# Designing a minibinder against a mannose-6-phosphate isomerase domain protein

The target is a mannose-6-phosphate isomerase type II C-terminal domain-containing protein from unclassified Candidatus Bathyarchaeota.

Target sequence: MCLKEILKDWGKELWIAEEAEYGGKILIVKENKGTSQHYHKDKKETIYCFKGLVDIILTDRIVTLKEGEDITLLPKTIHRIAGKKDSILFEVSTPQLADVVRLQEDPKKASRA

Starting binder: GISNEEFIEKMEEYLKILKKFEEENDEEMAKIFIEAMMVARKAKNPEEAMEELKNVLKKAKSRKEMIEAMKEFIKKKSQ

In silico complex, binder last:
Amino acid sequence: MCLKEILKDWGKELWIAEEAEYGGKILIVKENKGTSQHYHKDKKETIYCFKGLVDIILTDRIVTLKEGEDITLLPKTIHRIAGKKDSILFEVSTPQLADVVRLQEDPKKASRA
Amino acid sequence: GISNEEFIEKMEEYLKILKKFEEENDEEMAKIFIEAMMVARKAKNPEEAMEELKNVLKKAKSRKEMIEAMKEFIKKKSQ
Repeated sequence: MCLKEILKDWGKELWIAEEAEYGGKILIVKENKGTSQHYHKDKKETIYCFKGLVDIILTDRIVTLKEGEDITLLPKTIHRIAGKKDSILFEVSTPQLADVVRLQEDPKKASRA
Repeated sequence: GISNEEFIEKMEEYLKILKKFEEENDEEMAKIFIEAMMVARKAKNPEEAMEELKNVLKKAKSRKEMIEAMKEFIKKKSQ
């Protein structure tokens, strides 16, 4: 049973674990939707694509993440996750699940990460 | 406890077993699997619990059996 379910305009987050040394989330990302552009001050995370296809949009490049692939994002890495298909992602991280600094505050296009 | 690097390695290994029975839009399987992995990680002896989970996954011969076995594992380890 998950700790918390957070609805987003791009899909939803399921918070599965928030422990002293680690955290875990499921991200449900709708096709053609995406998170805000953001970074984490302290959180290190690995995003694994369980189903679907997403782009991890970095400042200098785009990494397309297929099923079975993962990417590790170090703290302070600016990124955005964009669904190319309806996707299910696992996030395994250090514990700071609420650690988000958003770079864009346009209400019409902003999504909460 | 188990480091995030070790957890991710086990997760990817166990996902190969689970993927044999995965179906389209399988949010249910994803939620149950990650919950089972995190429950095992939180257990008193995480290495032992992870190995037990691996054995549970290997024994399943259908999607229904695998889901039910993971639910039972979660129930057992959450008590």

All structures and outcomes here are computed predictions, not laboratory measurements.

## M11R

Met11, in the binder's first helix, rests against target Tyr48 and Phe90. With arginine in its place, the variant is predicted to bind far more weakly than its parent, the starting design. No reliable complex emerges, probably because burying a charge against these aromatic rings is costly.

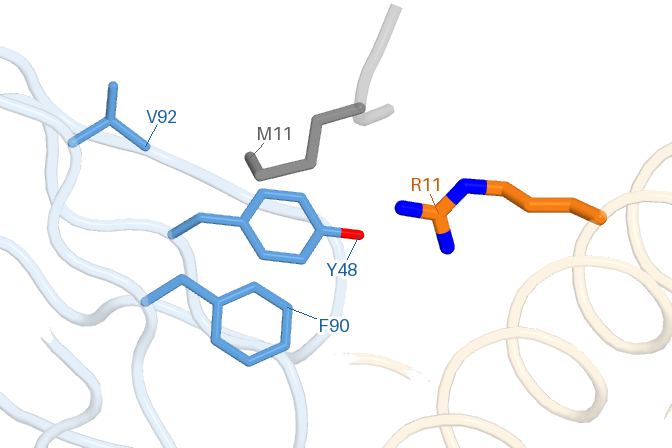
M11R overlaid on the parent's pose, with the old side chain gray, the new one orange, and target Tyr48, Phe90 and Val92 blue. Here and below, any dashes link polar atoms that lie close in one sampled model; the discussion ignores those that don't recur across predictions.

## E35Y

Glu35, in the binder's second helix, touches target Met1 and hydrogen-bonds to its backbone. Changing it to tyrosine is expected to hurt. The ring contacts Met1 and target Ile16, but the added packing apparently cannot replace the lost hydrogen bond.

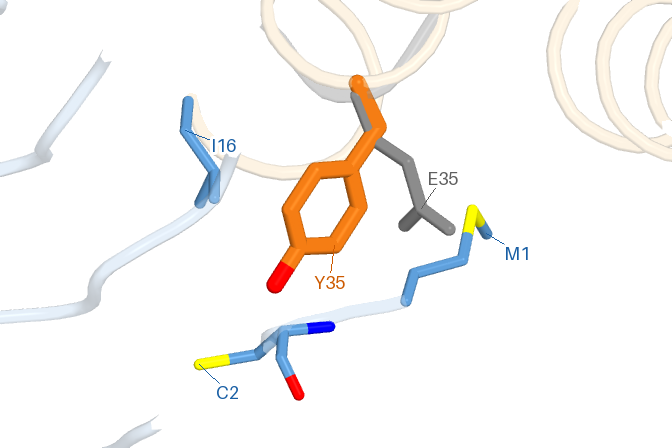
E35Y beside target Met1, Cys2 and Ile16.

## K19I

Isoleucine replaces binder Lys19, a first-helix residue that hydrogen-bonds to the backbone of target Phe50 and forms a salt bridge with target Glu67. Computed binding goes down. Ile19 makes no lasting contact, presumably being too short and nonpolar to serve either partner.

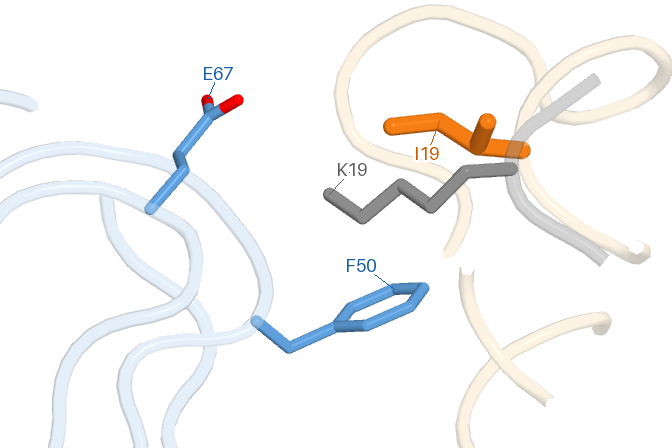
K19I near target Phe50 and Glu67.

## M11Q

Binder Met11, lying on target Tyr48 and Phe90, becomes glutamine. By the model, this variant is much less likely to bind, and its placement is uncertain. Glutamine is uncharged and close to methionine in size, which suggests that polarity alone is poorly tolerated here.

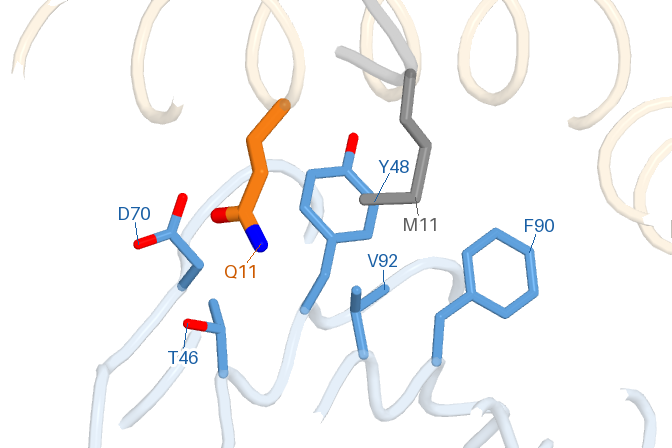
M11Q overlaid on the parent's pose, near target Tyr48, Phe90 and Val92.

## M11L

Leucine now takes the place of binder Met11 against the same two rings. The change is predicted to be deleterious. Leu11 keeps both contacts, although binder Glu27 loses its packing against target Ile28. Hydrophobicity seems to preserve the docking, while flexible, unbranched methionine may fit better.

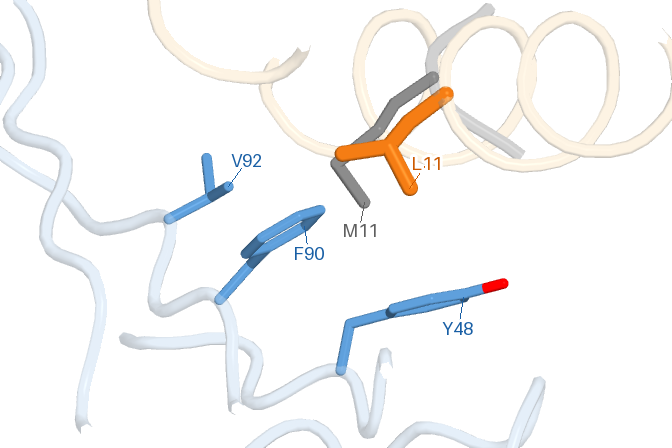
M11L with target Tyr48, Phe90 and Val92.

## M38L

Met38, in the binder's second helix, covers target Ile16, Ala17 and Tyr22. The leucine variant is predicted to bind more weakly. Leu38 touches the same residues, and binder Glu27 gains contact with target Ile88. However, Glu27 loses its salt bridge to target Lys12, and binder Glu35 its hydrogen bond to target Met1. The branched side chain may shift the helix enough to disturb these polar links.

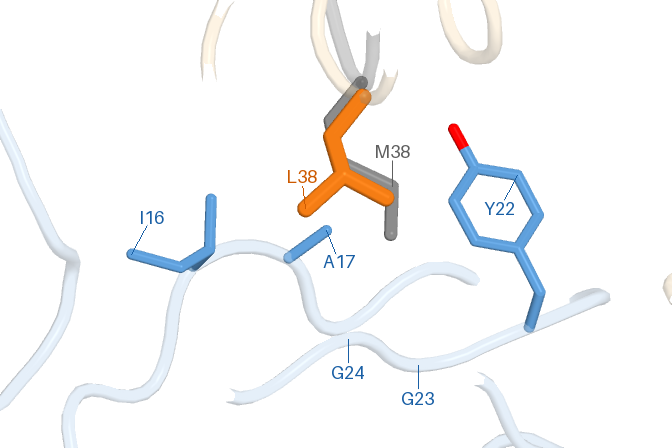
M38L against target Ile16, Ala17 and Tyr22.

## E12N/E27L/M38Q

Binder Glu12 touches target Tyr48 near target Asp70, binder Glu27 meets target Lys12 and Ile28, and binder Met38 covers the patch around target Ile16. When they become asparagine, leucine and glutamine, computed binding drops sharply. The model finds no convincing arrangement. A lost salt bridge and a polar group on a hydrophobic patch could both contribute.

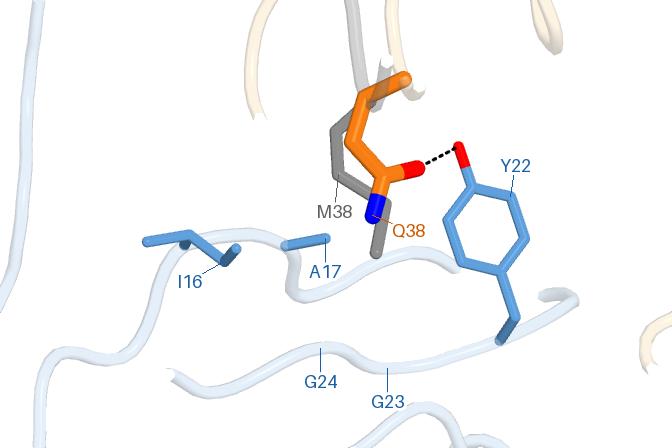
M38Q with target Ile16, Ala17 and Tyr22.

## A30S/E35L/M38S

Along the binder's second helix, serines replace Ala30, which sits on target Phe50 and Phe90, and Met38, while leucine replaces Glu35, the partner of target Met1. The combination is expected to hurt greatly and yields no dependable complex. Two nonpolar contacts turn polar and a hydrogen-bonding group disappears, but their effects cannot be separated.

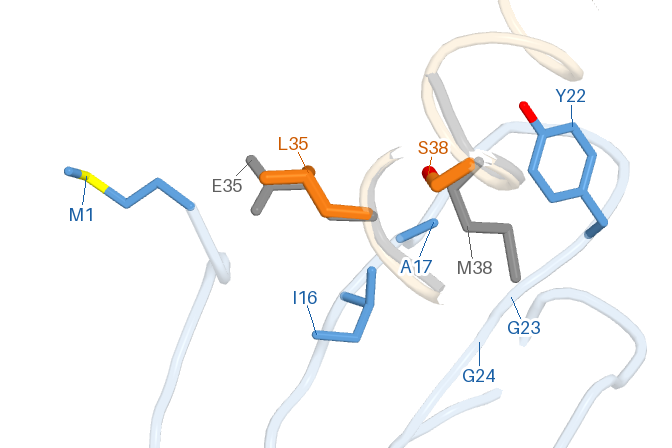
M38S and E35L overlaid on the parent's pose, near target Met1, Ile16 and Tyr22.

## M11F/K19E/K31E

Phenylalanine replaces binder Met11 on target Tyr48 and Phe90. Glutamates replace binder Lys19, paired with target Glu67, and binder Lys31, which lies across target Leu14 and Ile26. The set is predicted to be strongly deleterious, leaving the docking unresolved. The ring may crowd its neighbors, and Glu19 may repel Glu67.

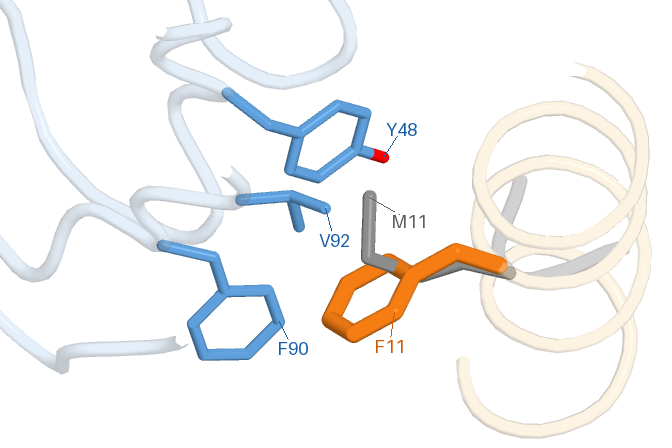
M11F overlaid on the parent's pose, with target Tyr48, Phe90 and Val92.

## L18M/E22K/K44E

Binder Leu18, in the first helix, and Glu22, in the following loop, both touch target Phe50, while binder Lys44, in a later loop, has no stable target contact. With methionine, lysine and glutamate at these respective positions, the variant is predicted to bind more tightly and becomes the parent. Met18 and Glu44 make no persistent contact, and Lys22 only grazes target Glu67. A positive charge near that acid might help, but the contacts do not explain the gain or single out one change.

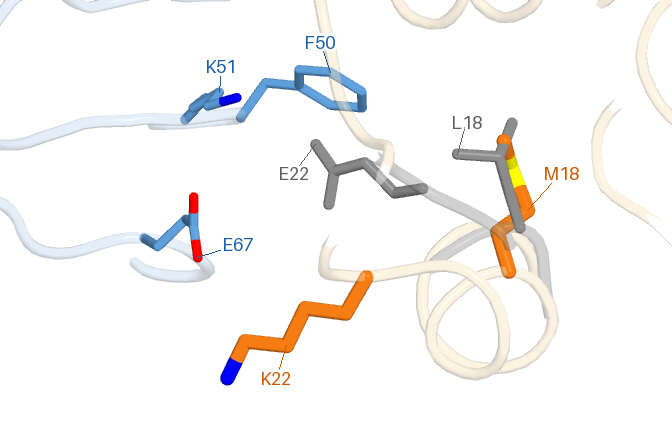
E22K and L18M near target Phe50, Lys51 and Glu67.

## N4Q/N25W/D26M

Binder Asn4, in the first helix, hydrogen-bonds to the backbone of target Ser93. In the binder's loop, Asn25 has no regular partner and Asp26 brushes target Phe50 and Ile88. Changing them to glutamine, tryptophan and methionine sends computed binding far down, with no trustworthy placement. The longer amide may miss Ser93, or the bulky residues may distort the loop.

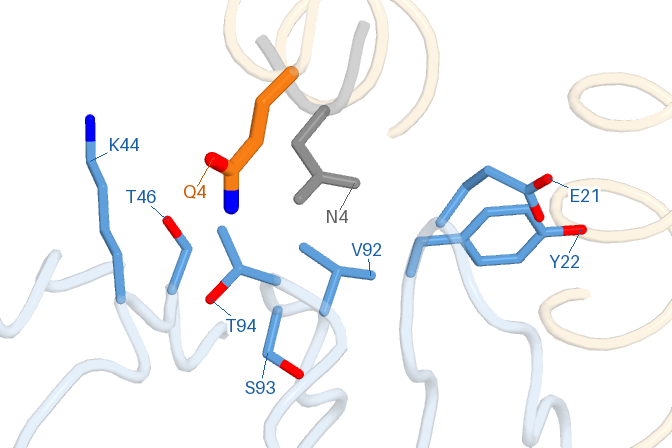
N4Q near target Val92, Ser93 and Thr94.

## E35K/R41K/K42Q

In the binder's second helix, Glu35 touches target Met1, Arg41 leans on target Tyr22, and Lys42 forms a salt bridge with target Glu19. With lysine, lysine and glutamine there, the model finds binding much less likely. It cannot position the variant with confidence, and the missing salt bridge is only one plausible cause.

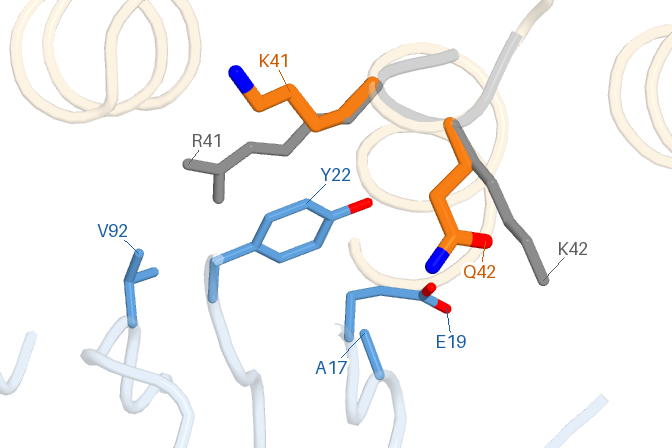
K42Q and R41K overlaid on the parent's pose, near target Glu19 and Tyr22.

## N4D/M29F/A30E

Binder Asn4 bonds to target Ser93, binder Met29 skims target Phe50, and binder Ala30 nestles against target Phe50 and Phe90. Substituting aspartate, phenylalanine and glutamate is predicted to be highly deleterious. No clear binding mode remains. Glu30 would bring charge onto nonpolar rings, and Asp4 lacks asparagine's hydrogen-bond donor, though neither effect is isolated.

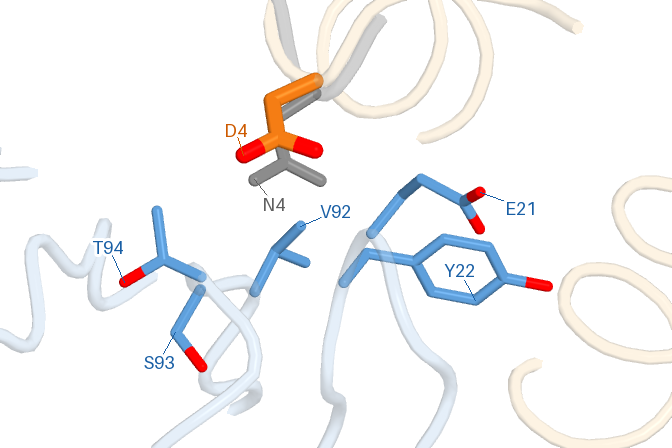
N4D overlaid on the parent's pose, near target Val92, Ser93 and Thr94.

## E12K

Binder Glu12, in the first helix, lies against target Tyr48 with its negative charge close to that of target Asp70. Changing it to lysine is predicted to be beneficial, and this variant becomes the parent. The lysine keeps the Tyr48 contact, packs against Asp70 and forms a salt bridge with it. Turning repulsion into attraction is the likely source of the gain.

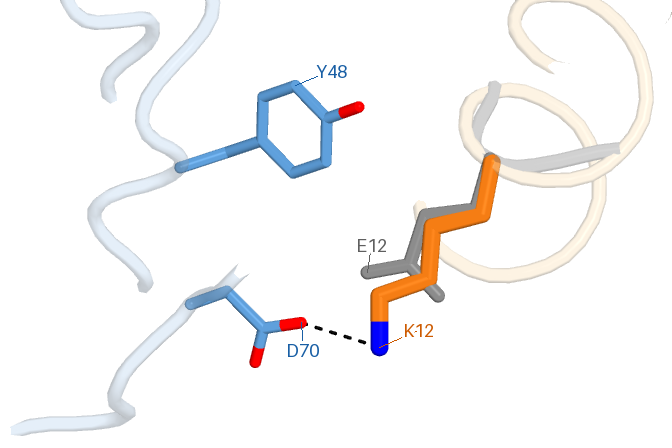
E12K beside target Tyr48 and Asp70.

## K12G

Glycine replaces the binder's new Lys12, which contacts target Tyr48 and Asp70. The variant is predicted to bind far more weakly. Gly12 hardly reaches Tyr48, the salt bridge is gone, and binder Glu35 loses its hydrogen bond to target Met1. Besides removing contacts, glycine probably destabilizes the helix.

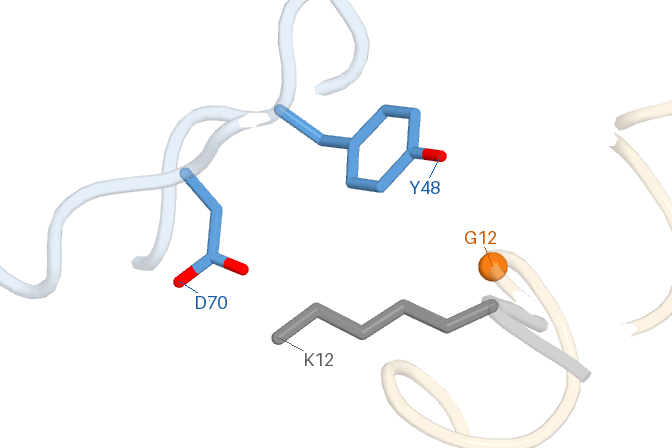
K12G with target Tyr48 and Asp70.

## A30L

Binder Ala30 presents its methyl group to target Phe50 and Phe90. Enlarging it to leucine is expected to hurt severely, and no credible complex results. Since both residues are nonpolar, lack of room is the likely explanation.

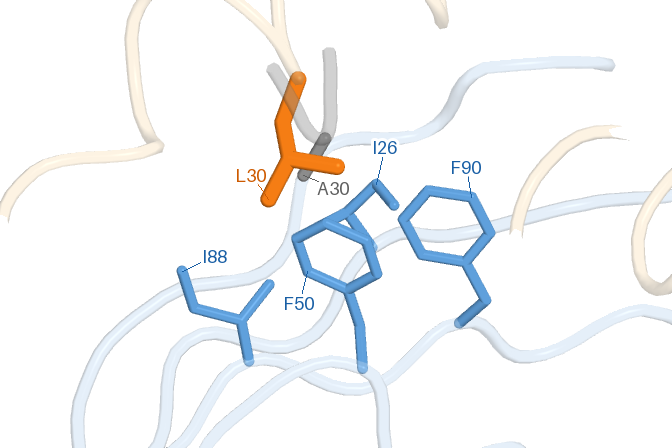
A30L among target Ile26, Phe50, Ile88 and Phe90.

## E35V

Valine replaces binder Glu35, which packs against and hydrogen-bonds to target Met1. Computed binding falls. Val35 retains only the packing. Elsewhere, binder Lys22 gains a salt bridge with target Glu67, binder Lys31 approaches the like-charged target Lys12, and binder Met29 loses its packing against target Phe50. As with tyrosine, the missing hydrogen bond may account for the decline.

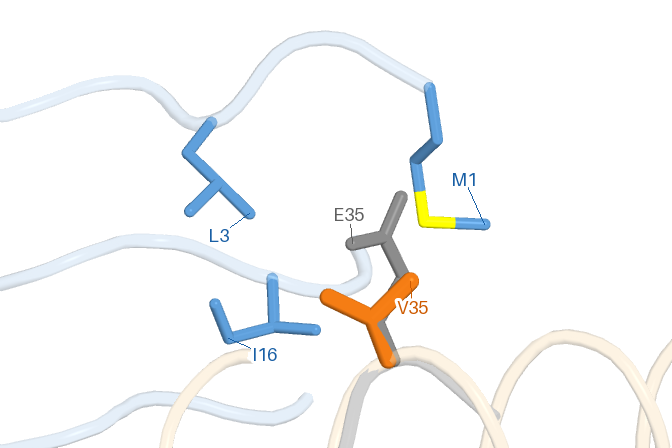
E35V beside target Met1, Leu3 and Ile16.

## N4E/E5G/A30L

Binder Asn4 bonds to target Ser93, binder Glu5 forms a salt bridge with target Lys44, and binder Ala30 meets target Phe50 and Phe90. With glutamate, glycine and leucine in their places, the variant is far less likely to bind, by the model, and has no well-defined pose. A30L alone has a similar effect, so little can be inferred about the other two changes.

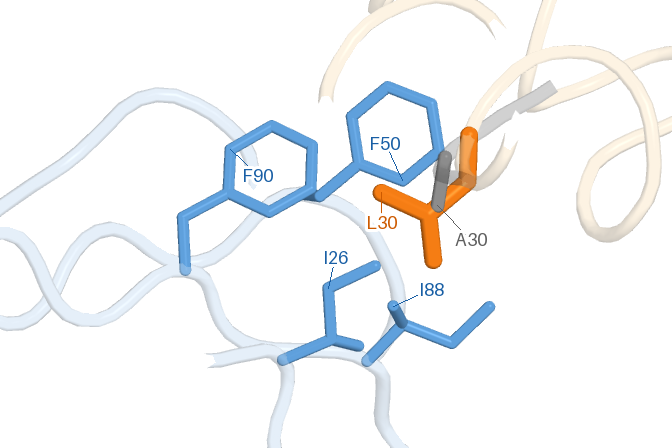
A30L overlaid on the parent's pose, among target Ile26, Phe50, Ile88 and Phe90.

## The final design

The best design carries L18M/E22K/K44E and E12K, and is predicted to bind far more tightly than the start.

Final binder: GISNEEFIEKMKEYLKIMKKFKEENDEEMAKIFIEAMMVARKAENPEEAMEELKNVLKKAKSRKEMIEAMKEFIKKKSQ

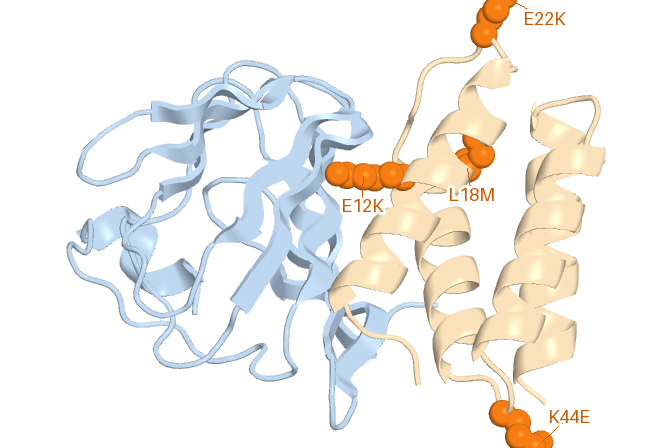
The final complex, with the target pale blue, the binder pale orange and the changed side chains as orange spheres.

## What this target wants from a binder

The predictions favor two helices laying nonpolar side chains across the target's strands. Binder Phe7, Ile8, Met11 and Leu15 cover target Val92, Tyr48, Phe90 and Phe50, while binder Ala30, Phe33, Ile34 and Met38 extend this surface to target Ile16 and Tyr22. Methionine is preferred over leucine at binder positions 11 and 38, and position 30 appears to need a small side chain.

Around this core, the model favors complementary polar groups. Single changes support binder Lys12 opposite target Asp70, binder Glu35 at target Met1 and, in the starting design, binder Lys19. The final model also links binder Asn4, Glu5, Glu24, Asn25, Glu27 and Lys42 to target Ser93, Lys44, Lys51, Glu67, Lys12 and Glu19, respectively, although none is tested alone.

The predictions argue against polar or charged residues at binder position 11, bulk at 30, an acid or glycine at 12, and trading the hydrogen bond at 35 for hydrophobic packing.